User: The target is a plasmid stabilization protein from Alphaproteobacteria: MNLIYLADAVADIEAIGDYIAQDDPEQARRFLTSLRQFIESIADNPQRFRERVEWGRSVRAANFRKYLIIFEHDDEAVYVLRVASGRRNIVALLSDGPH

The starting binder is a nanobody of 119 residues: EVQLVESGGGVVQPGGSLRLSCAASGFTISKYPMLWYRQAAGIERELIASINSRGSTKYVDSVKGRFTISRDNSENTMYLQMNSLRAEDTGLYYCAAFDSSVFEHETYWGQGTLVTVSS

Backbone model:
């Protein structure tokens, strides 16, 4: 299944990587490598993650360490929407409406 | 192409000062974490100072109060002001930038500039 990172998710990931890299660029590199591998594993079987209907949209989420990867999928691809620290303001992050 | 070029190294007596420069081309330094490393002979390269895109700085304990990292975005250049130099500060000094892209995350390195502190 194809894997597509939306612009907001790219920006989220870059901000996390920059934060880690100020103290330890090697740790940031290892983190980004592991995160990419984990997200790729989502695309192998995205249906194993439950829909989060409580957020008012047909999205799914996967935990990676202290981060939440918010995504959706269709028959062709997995779309990575956001990568957020903690679970605060998830509804606000998703309030912009359709894709 | 990304390039980082260090300059300003040299021989200095203990207690002296040097200012290192790191000139960047092929990218905008204000958008990336920028870092200084040093490497003494036979020892692994160590991170000694960093500055983030917002100007916030961090230092290891051995250089706090003696070294100051800064940058001039208009000249696309980072600096390390080194004061009160000691013999143990001798080494090869590298500047670095970290690209946090999930697709091709990597560290870009300069070639290094040698600092020798000797009496």
């Amino acid at each position: 299944m194809n894997l597509i990172y939306l612009a907001d998710a790219v920006a989220d990931i870059e901000a996390i990587g920059d934060y880690i890299a100020q103290d330890d660029p090697e740790q940031a590199r290892r983190f980004l490598t592991s995160l990419r591998q984990f997200i790729e594993s989502i695309a192998d079987n995205p249906q194993r993650f439950r829909e989060r209907v409580e957020w008012g949209r047909s999205v799914r989420a996967a935990n990676f360490r202290k981060y939440l990867i918010i995504f959706e999928h269709d028959d062709e691809a997995v779309y990575v929407l956001r990568v957020a620290s903690g679970r605060r303001n998830i509804v606000a992050l998703l309030s912009d409406g359709p894709h | 192409e990304v390039q980082l070029v260090e300059s300003g190294g040299g021989v200095v007596q203990p207690g002296g000062s040097l200012r290192l420069s790191c000139a960047a081309s092929g990218f905008t330094i204000s958008k990336y974490p920028m870092l200084w490393y040093r490497q003494a002979a036979g020892i692994e390269r160590e991170l000694i100072a960093s500055i983030n895109s917002r100007g916030s700085t961090k230092y290891v304990d051995s250089v706090k109060g003696r070294f100051t990292i800064s940058r001039d975005n208009s000249e696309n250049t980072m600096y390390l002001q080194m004061n009160s130099l000691r013999a143990e500060d001798t080494g090869l000094y590298y500047c670095a930038a970290f690209d946090s892209s999930v697709f091709e995350h990597e560290t870009y390195w300069g070639q290094g500039t040698l600092v020798t502190v000797s009496s």

How does it sit on the target?

Advisor: It covers a mostly helical surface. With each chain numbered sequentially, rather than by an antibody scheme, the binder's CDR1 touches target D18, A21 and P25. CDR2 gathers around target Q22 and D23, while CDR3 reaches from target I13, E14 and G17 across to the stretch from P25 to R36. All structures and binding effects here are computed rather than measured, and may be mistaken.

User: Call the best design at each point the parent. Does H105N do anything to binding at all?

Advisor: Yes, it is predicted to weaken it. In CDR3, H105 rests against target R29, L32 and T33 and hydrogen-bonds to T33. The smaller asparagine may cover that patch less well, but the variant has no reliable pose to confirm this.

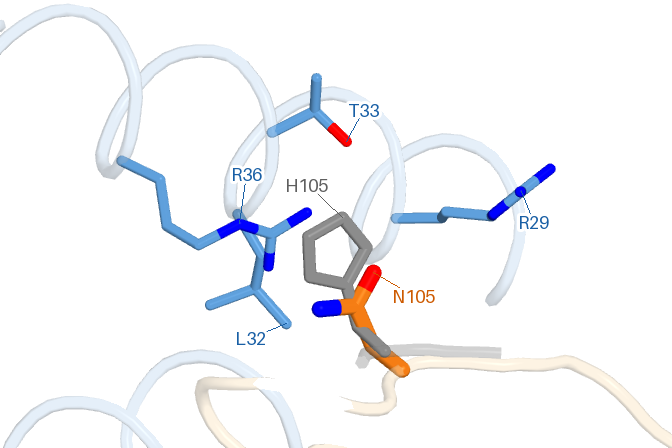
H105N beside target R29, L32, T33 and R36, with the old side chain gray, the new one orange and target residues blue. The close-ups each come from a single predicted structure, whose polar contacts are dashed; the description keeps to bonds found in a majority of the models.

User: Rank F98Y against the parent: which binds more strongly?

Advisor: The parent, by a wide predicted margin. F98 in CDR3 lies among target A21, P25, A28, R29 and L32. The variant cannot be placed with confidence, but tyrosine's added hydroxyl is plausibly costly to bury in such largely nonpolar surroundings.

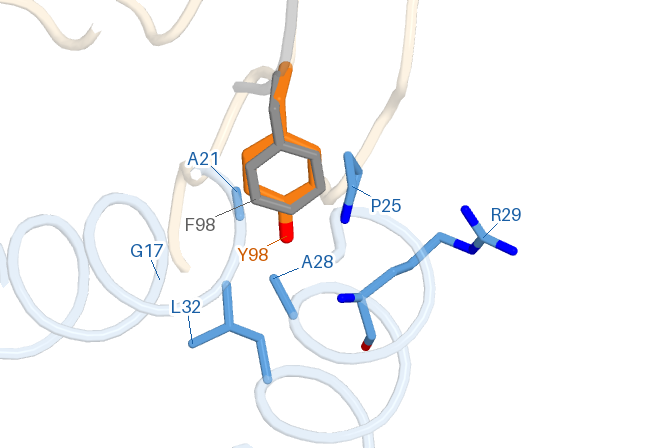
F98Y among target A21, P25, A28, R29 and L32.

User: Does S100R sacrifice binding strength?

Advisor: Yes, a great deal in the prediction. S100 in CDR3 sits against target E14 and G17, hydrogen-bonding to the E14 backbone and to D18. Arginine might seem suited to those acidic neighbors, yet no convincing pose emerges. There is probably too little room so close to the helix.

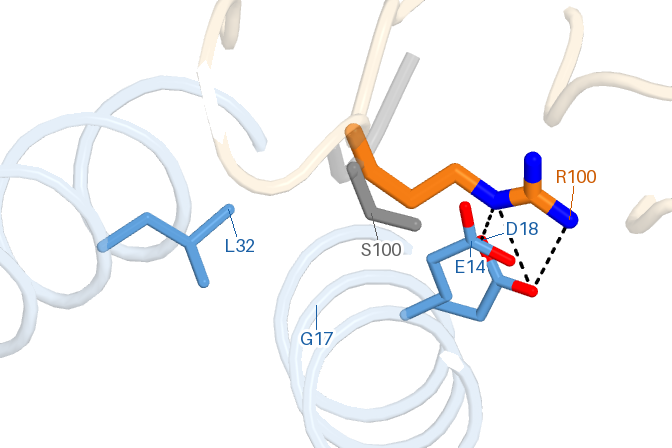
S100R with target E14, G17, D18 and L32.

User: How does H105P fare against the parent?

Advisor: It is predicted to fare better, and becomes the parent. Proline keeps histidine's packing against target R29 and L32 but gives up T33, hydrogen bonds included. The contacts alone do not explain the gain. Proline restricts the backbone, so it may hold CDR3 in a shape that suits the target.

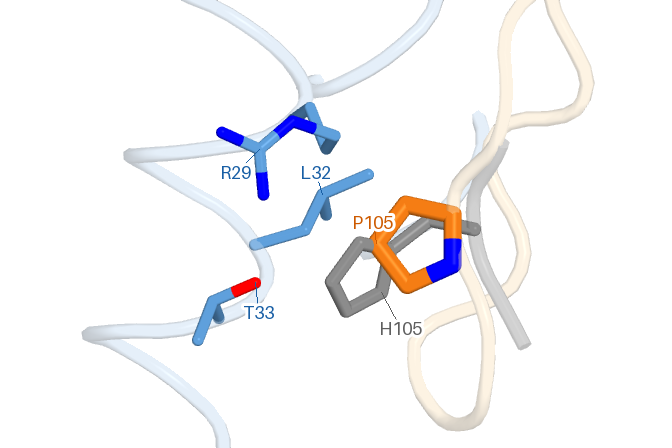
H105P next to target R29, L32 and T33.

User: Imagine a variant that differs from this parent only by S100F. How would its affinity compare?

Advisor: Its predicted affinity is far lower, with no dependable bound arrangement. Phenylalanine lacks the hydroxyl that serine offers to target E14 and D18, and its ring probably crowds the helix near G17.

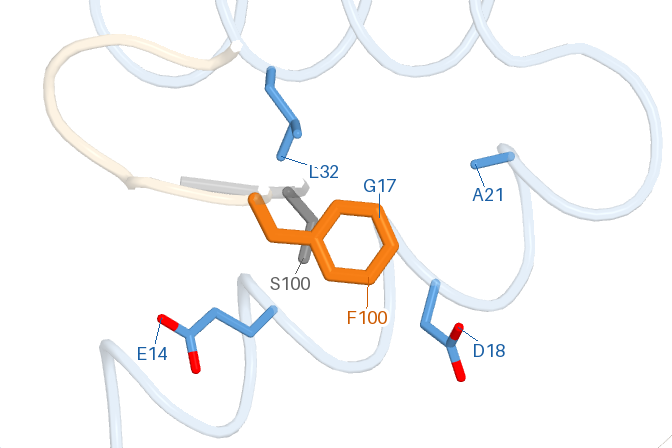
S100F alongside target E14, G17, D18 and A21.

User: Does P33V have any effect on binding?

Advisor: Yes, it greatly weakens predicted binding, so the parent keeps P33. This CDR1 proline touches target D18 and A21. Valine is also small and nonpolar, though branched and less restrictive of the backbone. Its placement is uncertain, which leaves the loss unexplained.

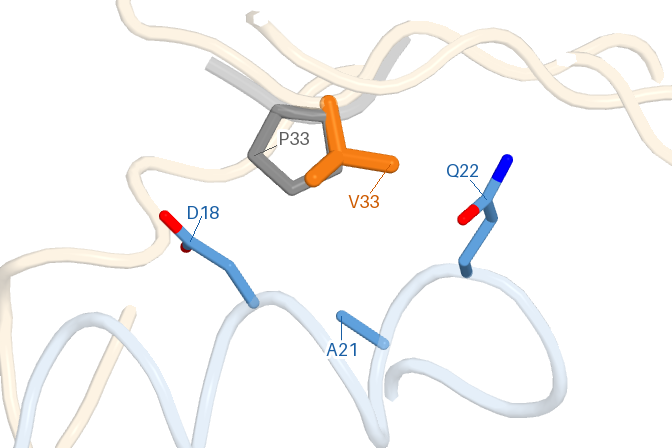
P33V laid onto the earlier design's pose, with target D18, A21 and Q22.

User: Which binds more strongly, F98I or the parent?

Advisor: The parent is modelled as much stronger. Isoleucine is still hydrophobic, but it is shorter and branches near the backbone, so it may not span target A21 to L32 as the ring does. Its own contacts cannot be trusted.

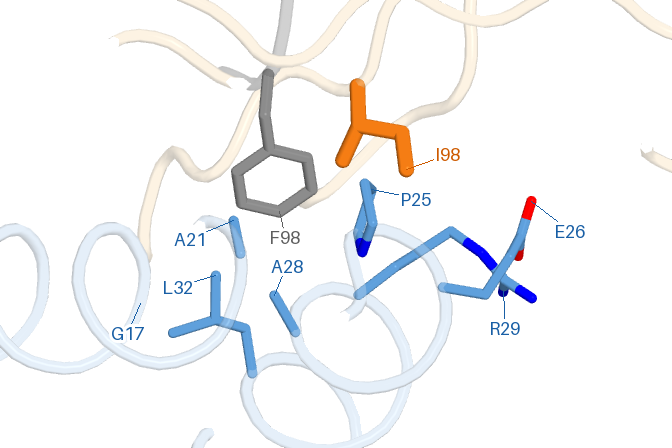
F98I amid target A21, P25, A28, R29 and L32.

User: Does F98L give up binding strength?

Advisor: Yes, predicted strength falls steeply, and the pose is unresolved. Leucine branches farther out than isoleucine and still cannot stand in for phenylalanine. The target patch around P25, A28 and L32 seems to need a particular shape as well as nonpolar character.

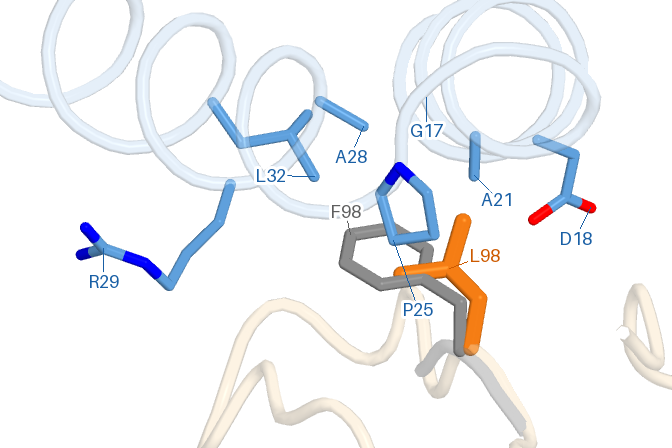
F98L overlaid on the earlier design's pose, near target A21, P25, A28 and L32.

User: Briefly, how does S50T fare?

Advisor: It fares worse in the prediction. At this CDR2 position, both serine and threonine touch target Q22 and hydrogen-bond to its backbone. Elsewhere, however, binder framework residue L47 loses contact with target D23, and binder F103 loses its backbone hydrogen bond to target R36. The extra methyl may shift how the whole nanobody sits.

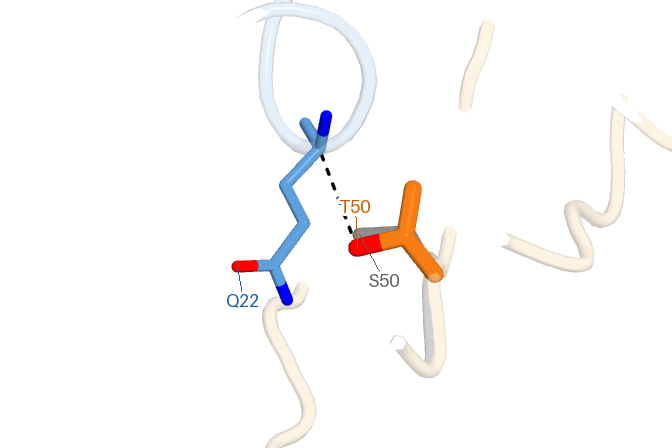
S50T beside target Q22.

User: Suppose the only mutation is P105Y. How would affinity compare?

Advisor: It is expected to be far below the parent's. Proline fits compactly against target R29 and L32, whereas the tyrosine variant has no well-defined position. Added bulk, a looser loop or both could be responsible.

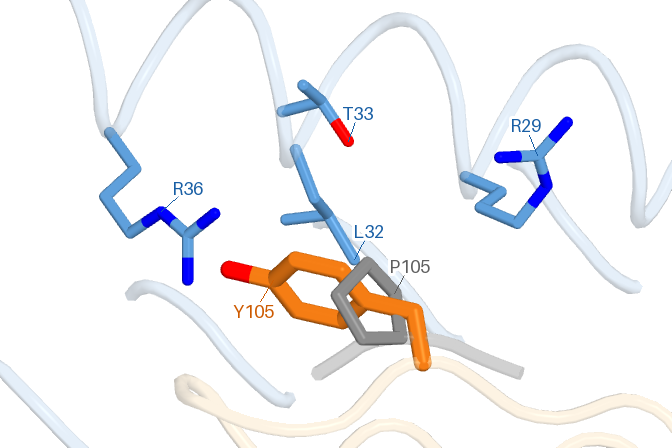
P105Y with target R29, L32, T33 and R36.

User: Does S100Y change binding at all?

Advisor: Yes, computed binding is much weaker, and no credible pose is found. Tyrosine has a hydroxyl, but carries it at the far end of a large ring, where it is unlikely to replace serine's close hydrogen bonds to target E14 and D18.

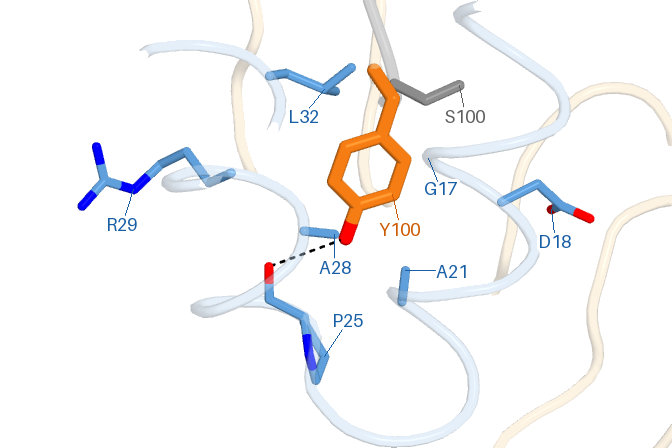
S100Y near target G17, D18, A21 and L32.

User: With P105 in place, how does S100R rank against the parent?

Advisor: The parent is again predicted to bind far more strongly. Serine's fit against target E14, G17 and D18 gives way to an uncertain arrangement, so proline at binder position 105 does not appear to make room for arginine.

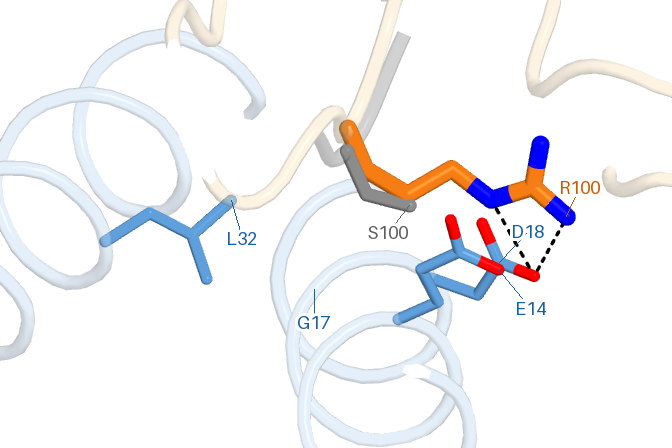
S100R alongside target E14, G17, D18 and L32.

User: Does V102P cost binding strength?

Advisor: No, predicted strength improves, and the new parent carries both H105P and V102P. In CDR3, valine touches target Y5, I13 and R36, while proline keeps I13 and trades the others for V10. Binder P33 also loses contact with target A21. The gain may reflect a better nonpolar fit or a stiffer loop.

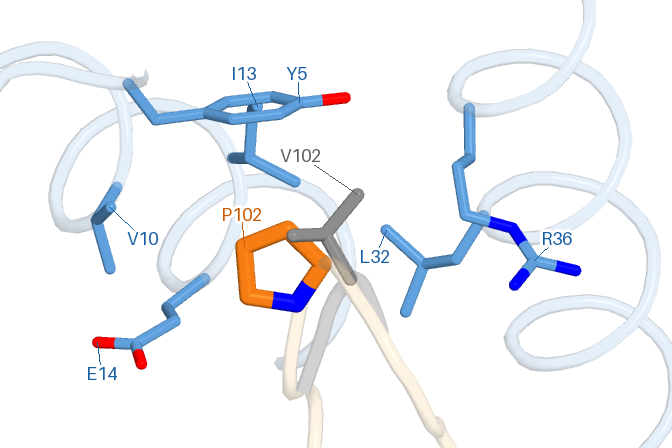
V102P among target Y5, V10, I13 and R36.

User: How does S100H fare against this parent?

Advisor: It is predicted to fare worse. Histidine lies against target E14, G17 and D18 but makes none of serine's hydrogen bonds. Binder S53 gains hydrogen bonds to target D18, and binder P33 regains target A21, apparently without making up the difference.

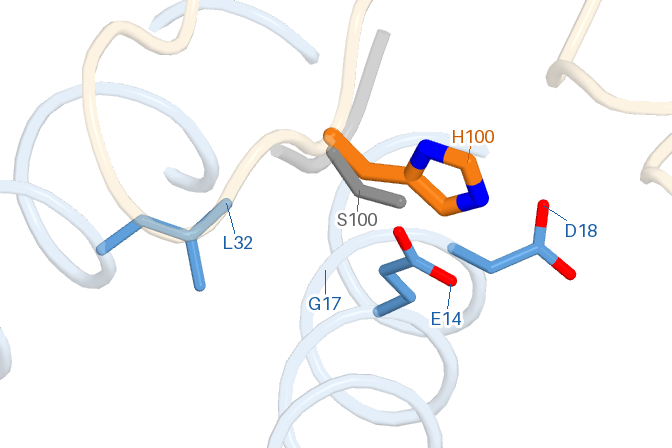
S100H with target E14, G17, D18 and L32.

User: Picture the parent with only T107V added. Where would its affinity stand?

Advisor: Predicted affinity is roughly unchanged, so T107 stays. This CDR3 threonine only grazes target P25, whereas valine settles against P25, E26 and R29. Binder F98 also picks up target G17, but binder S100 loses its hydrogen bond to the target E14 backbone. The gains and the loss may cancel.

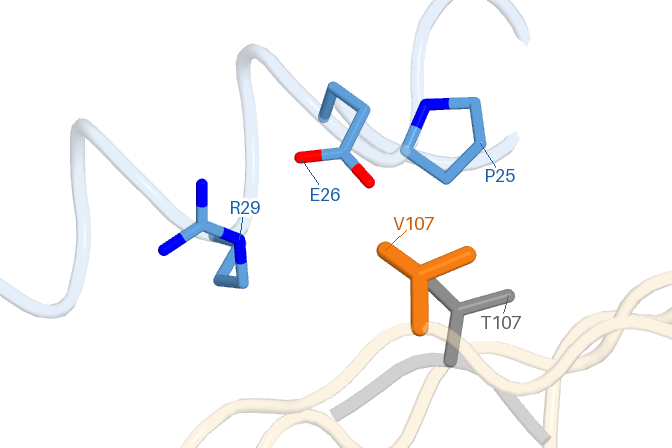
T107V beside target P25, E26 and R29.

User: Does F98V do anything to binding?

Advisor: Yes, it sharply weakens modelled binding and leaves the pose in doubt. Valine is probably too small to fill the space phenylalanine occupies between target A21, P25 and L32, in keeping with the isoleucine and leucine results.

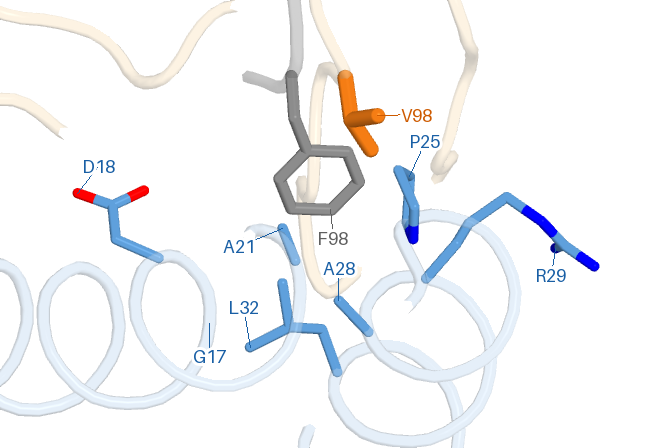
F98V placed on the earlier design's pose, with target A21, P25, A28 and L32.

User: Between S100I and the parent, which is the stronger binder?

Advisor: The parent, and the predicted gap is large. Isoleucine touches target E14 and D18 but loses G17 and serine's hydrogen bonds. Binder N52 and S53 gain contacts with target D18, and binder P33 with target A21, yet these seem a poor substitute for serine's close polar fit.

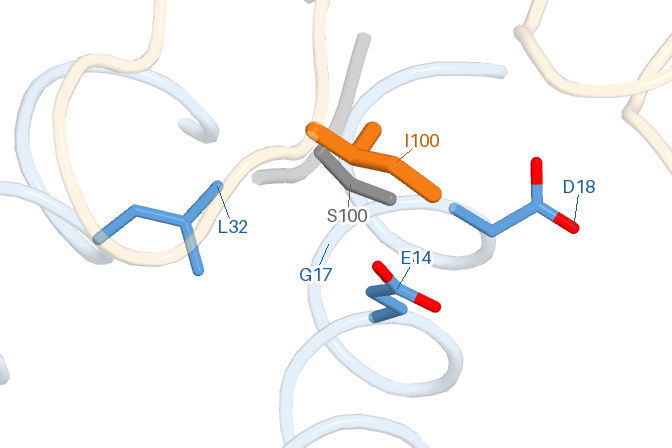
S100I next to target E14, G17, D18 and L32.

User: On the current parent, does P33V sacrifice binding strength?

Advisor: No, predicted strength improves, and the mutation is kept. Here proline touches only target D18, while valine reaches both D18 and Q22. The same mutation ranks far worse on the earlier parent, which differs only in having V102. Perhaps P102 shifts the binder enough to accommodate valine, as the lost contact between binder P33 and target A21 suggests.

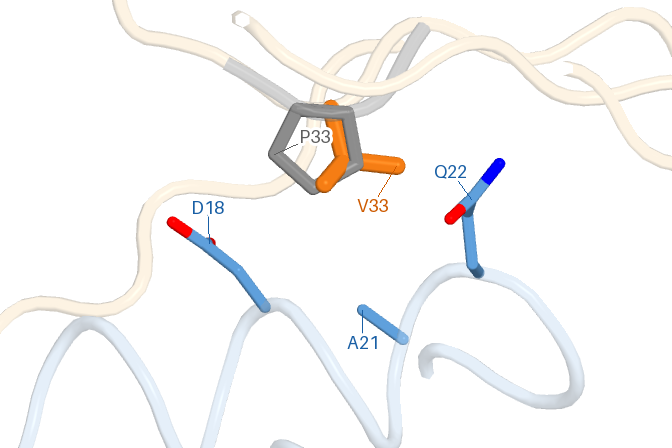
P33V with target D18, A21 and Q22.

User: Which design ranks best overall?

Advisor: The one combining P33V, V102P and H105P, which is predicted to bind far better than the start: EVQLVESGGGVVQPGGSLRLSCAASGFTISKYVMLWYRQAAGIERELIASINSRGSTKYVDSVKGRFTISRDNSENTMYLQMNSLRAEDTGLYYCAAFDSSPFEPETYWGQGTLVTVSS

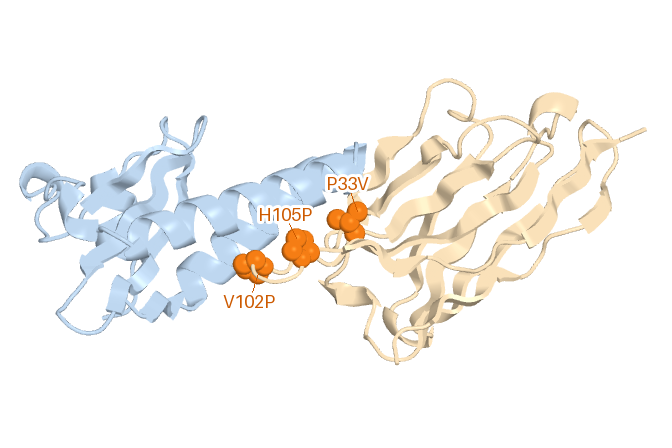
The whole final complex, with the target pale blue, the binder pale orange and the side chains that differ from the start as orange spheres.

User: What does this target want from a binder?

Advisor: The predictions favor phenylalanine at binder position 98, against the target patch from A21 to L32, and a small hydrogen-bonding serine at 100, against target E14, G17 and D18. They favor compact prolines at 102, facing target V10 and I13, and at 105, facing target R29 and L32. Valine at 33 helps only in the variant that already has P102.

In CDR2, serine is preferred to threonine at 50. Binder N52 and S56 also hydrogen-bond to target Q22, and binder K58 forms a salt bridge with target D23. Binder L35, L47 and F103 add packing against target P25, D23 and Y5 respectively, though no variant tests these supporting residues.

The predictions argue against an added hydroxyl or an aliphatic side chain at 98, bulk at 100, and asparagine or tyrosine at 105. Extra contacts alone, as at 107, need not help. What they favor is a close fit, judged in the context of the binder's other mutations.